# An antibody Fv against a polyketide cyclase

A tryptophan set in a helix stands out at a site otherwise built from strands and loops. The target is a polyketide cyclase from a Bacteroidota bacterium, possibly a single domain of it. All structures and outcomes here are computed, not measured, and real binding may differ.

Target: MKKDINQKWFFDHTPDKVWDYLTDPKLIAEWLMESDFQPVVGHEFKFTGSGDNCIYDGIAYCKVLDVDPFKHVSYSWRTGPGNGVITVHSVVSWTLTAKDNGTELELSHTGFTDIKDADAHREGWTQLGERFVNRLNEVYQNETTNT

Starting Fv: VH: DVQLQESGPSLVKPSQTLSLTCSVTGDSVSIDFWSWIRKFPGNRLEYMGFVSNDGSTYYNPSLKSRISITRDTSKNQYYLDLNSVTTEDTATYYCANAGLQYWGQGTLVTVSA VL: DIVLTQSPATLSVTPGNSVSLSCRASQSVHKYLHWYQQKSHESPRLLIKYVTHSESGIPSRFSGSGSGTDFTLSINSVETEDFGMYFCQQSMERPYTFGGGTKLEIK

H: and L: mark the binder's heavy and light chains, each numbered sequentially, and residues without a prefix belong to the target. Each round is compared with the incumbent, the best design so far.

## The heavy chain at L65

Round 1 combines H:I31D in CDR-H1 with H:N53T in CDR-H2. The old isoleucine grazes L65, and the asparagine grazes L65 and V91. Bearing both substitutions, the binder is predicted to bind more strongly, and it becomes the incumbent. H:T53 settles against L65, while H:D31 lightly touches K63 and L65. Threonine's methyl group may suit the leucine, and aspartate complements the lysine's charge, but neither change can be credited alone.

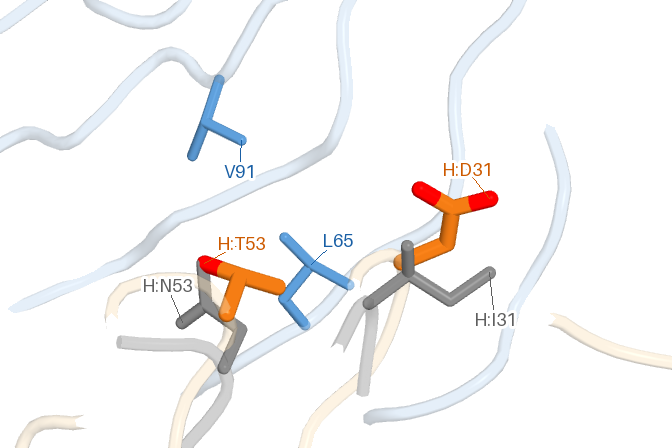
H:N53T and H:I31D near L65 and V91, with old side chains in gray, new ones in orange and target residues in blue. Only one of the repeated predictions is pictured each time, with dashes for its possible hydrogen bonds; the text follows the consensus of the predictions, so the two can differ.

## The edges of the site

Round 2 pairs L:H30R in CDR-L1 with L:R94F in CDR-L3. The histidine rests on F70, and the arginine forms a salt bridge with D66 and lies against D68. Should the pair be adopted, the target is expected to be held far more weakly, so both are dropped. The variant cannot be placed reliably on the target. Losing the ring at F70 or putting a phenyl group beside acidic residues could be responsible.

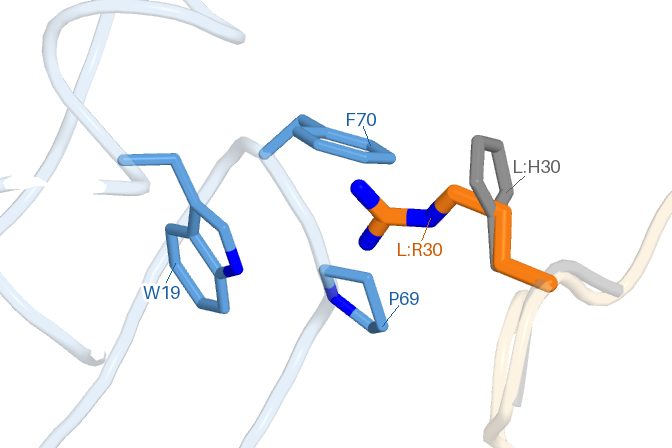
L:H30R near W19, P69 and F70, with the variant overlaid on the earlier design's pose.

Round 3 tries H:Q101E in CDR-H3, where the glutamine has no consistent target contact. Versus the incumbent, the variant is predicted to be an equally good binder, and it is not kept. The glutamate only brushes V41 and G42, neither of which offers a charged partner.

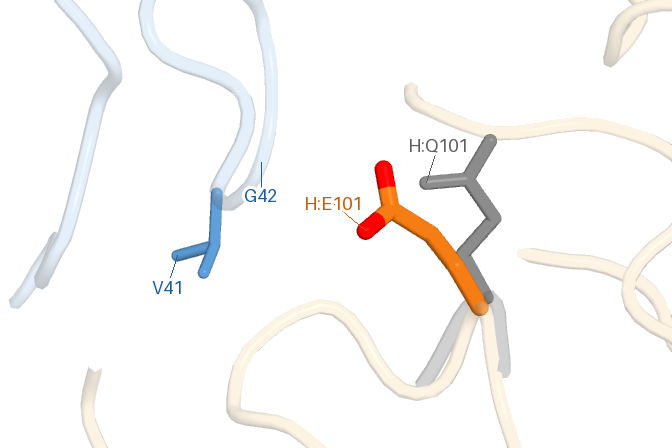
H:Q101E beside V41 and G42.

## Around K63 and L65

Round 4 makes H:T53D, replacing the threonine that lies against L65. Of the two designs, the better predicted binder is the incumbent, by a wide margin. The aspartate makes only glancing contact with L65 and V91. The similarly shaped starting asparagine does the same, so the likely extra cost is a charge beside hydrophobic side chains.

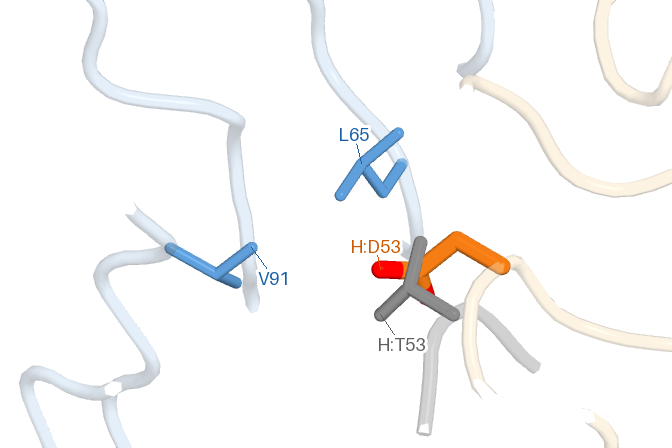
H:T53D beside L65 and V91.

Round 5 tests H:D32R in CDR-H1, where the aspartate forms a salt bridge with K63. Bearing this substitution, the binder is predicted to bind much less strongly, and the change is discarded. No dependable binding pose emerges. A long, positive side chain plausibly repels K63 or crowds the surface.

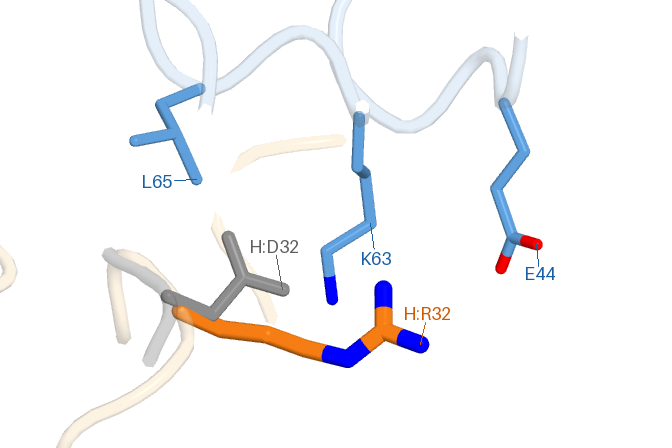
H:D32R near E44, K63 and L65, with the variant overlaid on the earlier design's pose.

## The light chain at W19 and the V40 loop

Round 6 makes L:Y32H in CDR-L1. The tyrosine hydrogen-bonds to W19 and sits against P39 and P69. Should this change be adopted, the modelled hold on the target is far weaker, so tyrosine stays. The variant's position on the target is uncertain. A smaller, more polar ring probably covers the prolines poorly.

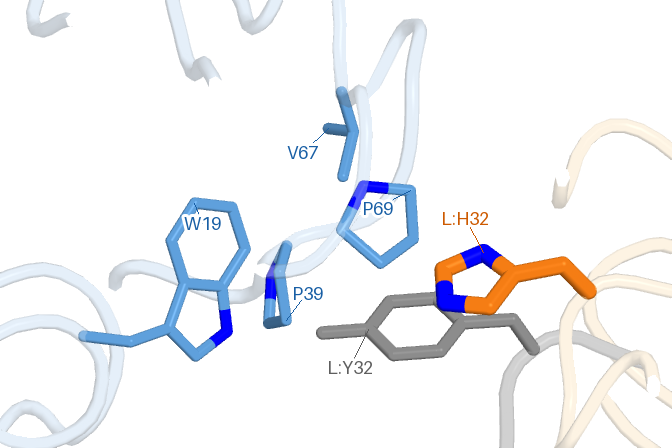
L:Y32H among W19, P39, V67 and P69.

Round 7 tries L:H53M in CDR-L2, where the histidine just reaches Q38. Versus the incumbent, the variant is predicted to be the stronger binder, and it takes over. Methionine lies against V40, a plausible match between a flexible nonpolar chain and a valine. Neighbouring contacts shift too, and may contribute: L:Y50 leaves P39 and gains a hydrogen bond to the V41 backbone, while L:Y32 loses its bond to W19.

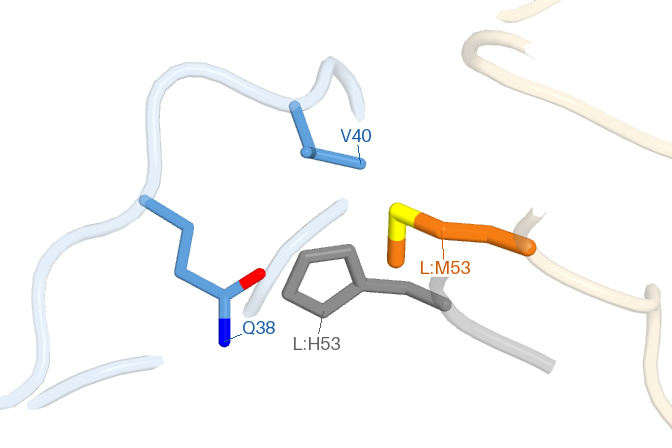
L:H53M beside Q38 and V40.

## The heavy chain's polar contacts

Round 8 repeats H:Q101E on the new incumbent, whose glutamine still has no lasting contact. Of the two, neither is predicted to bind better, and glutamine stays. The glutamate skims V41, and the framework residue L:K49 loses its contact with V40, at no evident net cost.

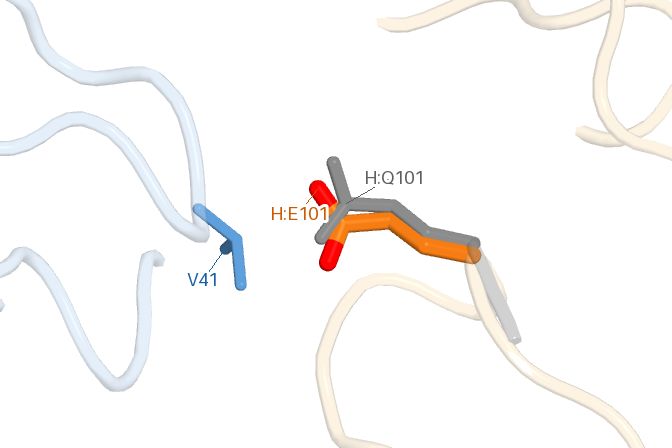
H:Q101E beside V41.

Round 9 makes H:D32N, removing the charge that pairs with K63. Bearing this substitution, the binder is predicted to bind with about unchanged strength, and the incumbent stands. Asparagine only grazes K63 and L65. This salt bridge therefore looks dispensable, which suggests that round 5 reflects arginine's charge or bulk more than the loss of aspartate.

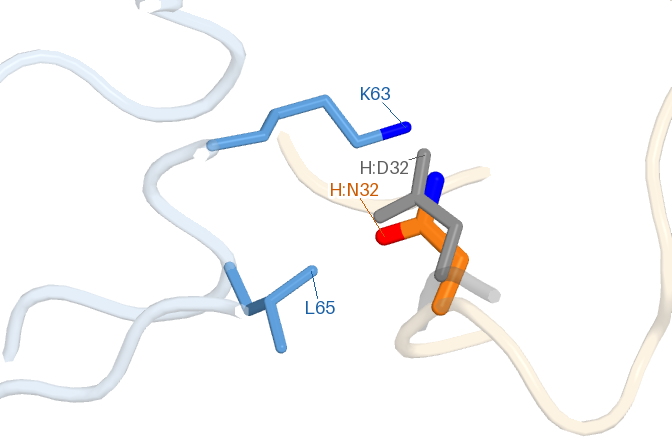
H:D32N beside K63 and L65.

## CDR-L1 and the prolines

Round 10 tests L:K31F, where the lysine lightly touches P39. Should it be adopted, the target is expected to be held about equally tightly, so it is not carried forward. The phenyl ring does settle onto P39, and the contacts do not explain why this brings no gain.

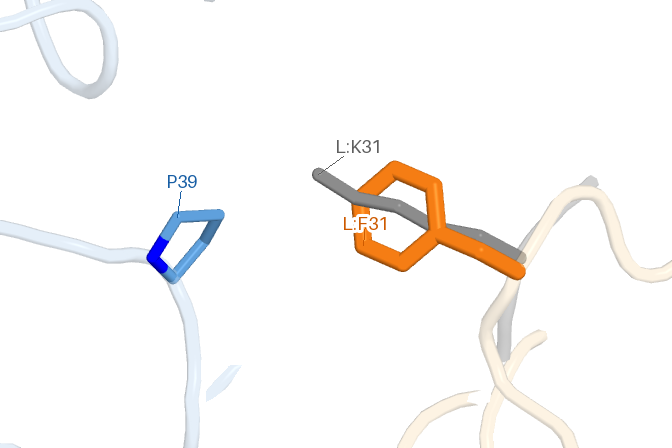
L:K31F beside P39.

Round 11 makes L:Y32F, at a tyrosine that now rests against V67 and P69. Versus the incumbent, the variant is probably an equally good binder in the model, and tyrosine is retained. Phenylalanine keeps both contacts. Taken with the histidine result, this suggests that the hydrophobic six-membered ring matters and the hydroxyl does not.

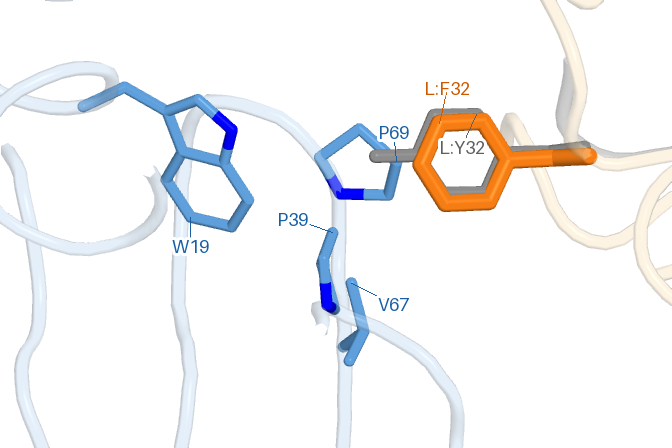
L:Y32F among W19, P39, V67 and P69.

## Around V41 and D66

Round 12 tries H:A98H in CDR-H3, where the alanine makes faint contact with V41 and L65. Of the two designs, the better predicted binder is the variant, which becomes the incumbent. Histidine presses against V41 and D66 and hydrogen-bonds to D66. It probably fills space that alanine leaves empty.

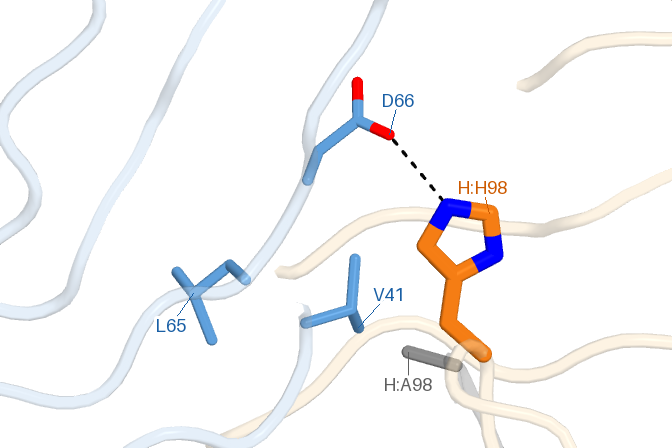
H:A98H among V41, L65 and D66.

Round 13 makes L:Y50F in CDR-L2. The tyrosine lies against V40 and hydrogen-bonds to the V41 backbone. Bearing this substitution, the binder shows about the same predicted strength, and the change is set aside. Phenylalanine loses the bond but covers P39 as well as V40. L:Y32 leaves V67 and regains W19 and P39, while L:M53 moves from V40 to Q38. These gains and losses apparently balance.

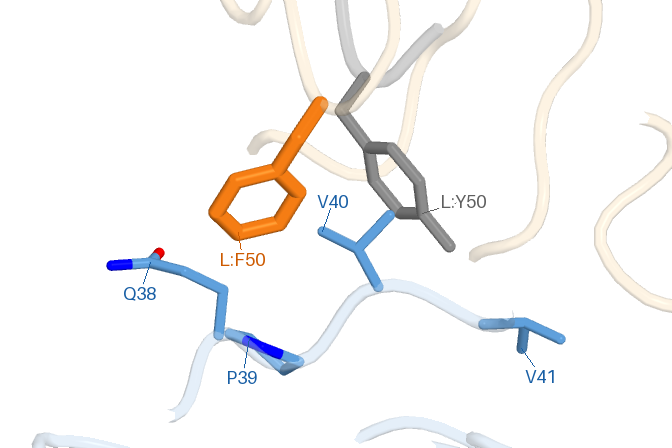
L:Y50F beside Q38, P39, V40 and V41.

Round 14 tests L:R94Q, where the arginine now forms salt bridges with D66 and D68 and lies against D68. Should it be adopted, the expected hold on the target is about as tight, and arginine stays. Glutamine makes no consistent contact, so the bridges seem to add little, perhaps because water competes for these charges. Losing the arginine is thus unlikely to explain round 2 on its own.

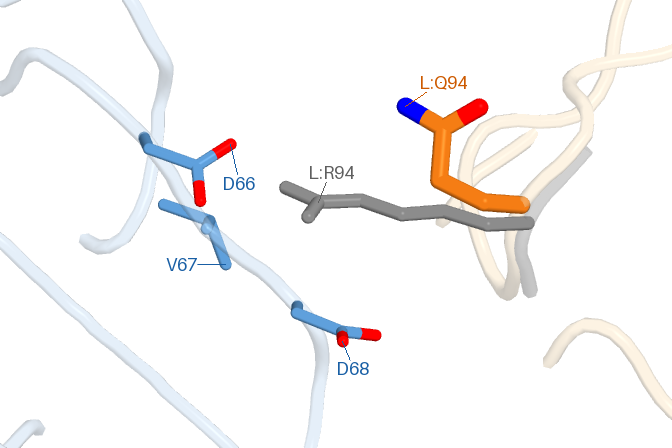
L:R94Q near D66, V67 and D68.

Round 15 makes H:H98F, replacing the histidine that touches V41 and hydrogen-bonds to D66. Versus the incumbent, the variant is predicted to bind equally well, and histidine is kept. Phenylalanine contacts V41 and D66 without the hydrogen bond, suggesting that the advantage over alanine comes mainly from a ring filling the space.

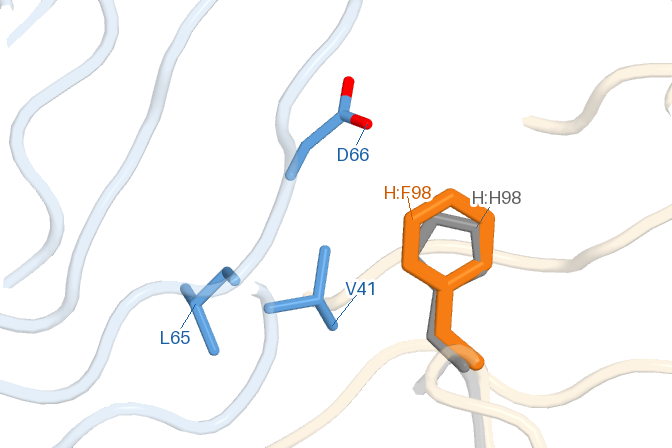
H:H98F among V41, L65 and D66.

## Aromatic residues along L65 to P69

Round 16 combines H:F33S in CDR-H1 with L:Y32Q. The phenylalanine covers L65 and D66, and the tyrosine covers V67 and P69. Of the two designs, the incumbent is by far the better predicted binder, and it stays. Serine only brushes L65, glutamine keeps P69 but loses V67, and H:H98 comes away from V41. Removing both rings probably strips away too much nonpolar contact, though their separate shares are unknown.

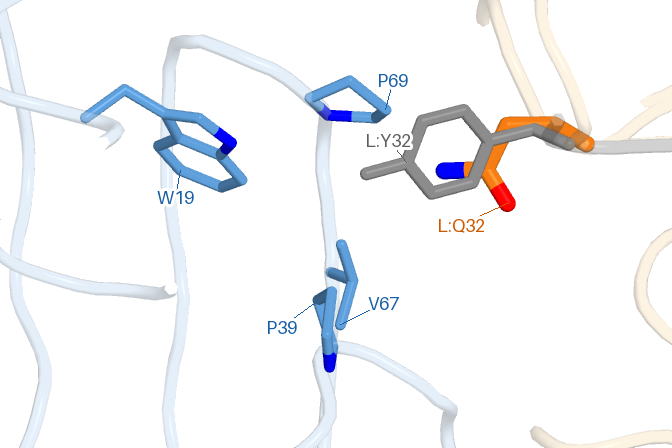
L:Y32Q among W19, P39, V67 and P69.

## What the target wants

The best design is the round 12 variant, carrying H:I31D, H:N53T, H:A98H and L:H53M. Its modelled interface is confident, and it is predicted to bind far more strongly than the starting Fv.

Final Fv: VH: DVQLQESGPSLVKPSQTLSLTCSVTGDSVSDDFWSWIRKFPGNRLEYMGFVSTDGSTYYNPSLKSRISITRDTSKNQYYLDLNSVTTEDTATYYCANHGLQYWGQGTLVTVSA VL: DIVLTQSPATLSVTPGNSVSLSCRASQSVHKYLHWYQQKSHESPRLLIKYVTMSESGIPSRFSGSGSGTDFTLSINSVETEDFGMYFCQQSMERPYTFGGGTKLEIK

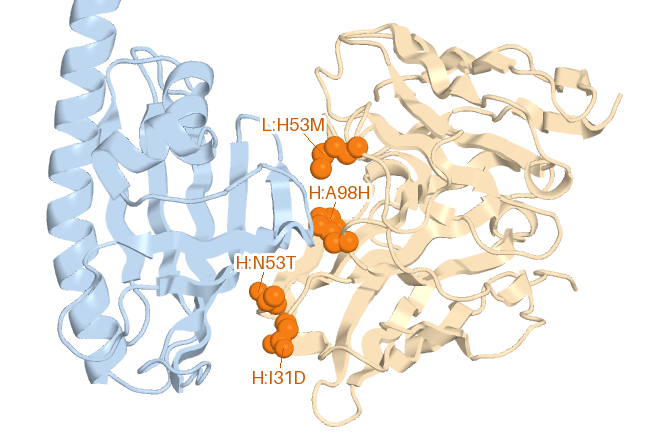
The final complex, with the target in pale blue, the binder in pale orange and side chains that differ from the start as orange spheres.

The predictions favor close nonpolar contact with V40, V41 and the stretch from L65 to F70. That means histidine or phenylalanine at H:98, tyrosine or phenylalanine at L:32 and L:50, methionine at L:53, and a small uncharged residue such as threonine at H:53. H:F33 and L:H30 are sensible to keep, although each is only tested alongside another change. L:M92 against P69 and F70, L:K49 against V40, and the salt bridge from H:D27 to K63 complete the interface but are never varied.

Individual polar contacts appear to matter less, since the salt bridges of H:D32 and L:R94 and the hydrogen bonds of H:H98 and L:Y50 can each go with little predicted effect. The predictions argue against aspartate at H:53 beside L65, arginine at H:32 beside K63, histidine at L:32, and replacing the rings at H:33 and L:32 together with polar side chains.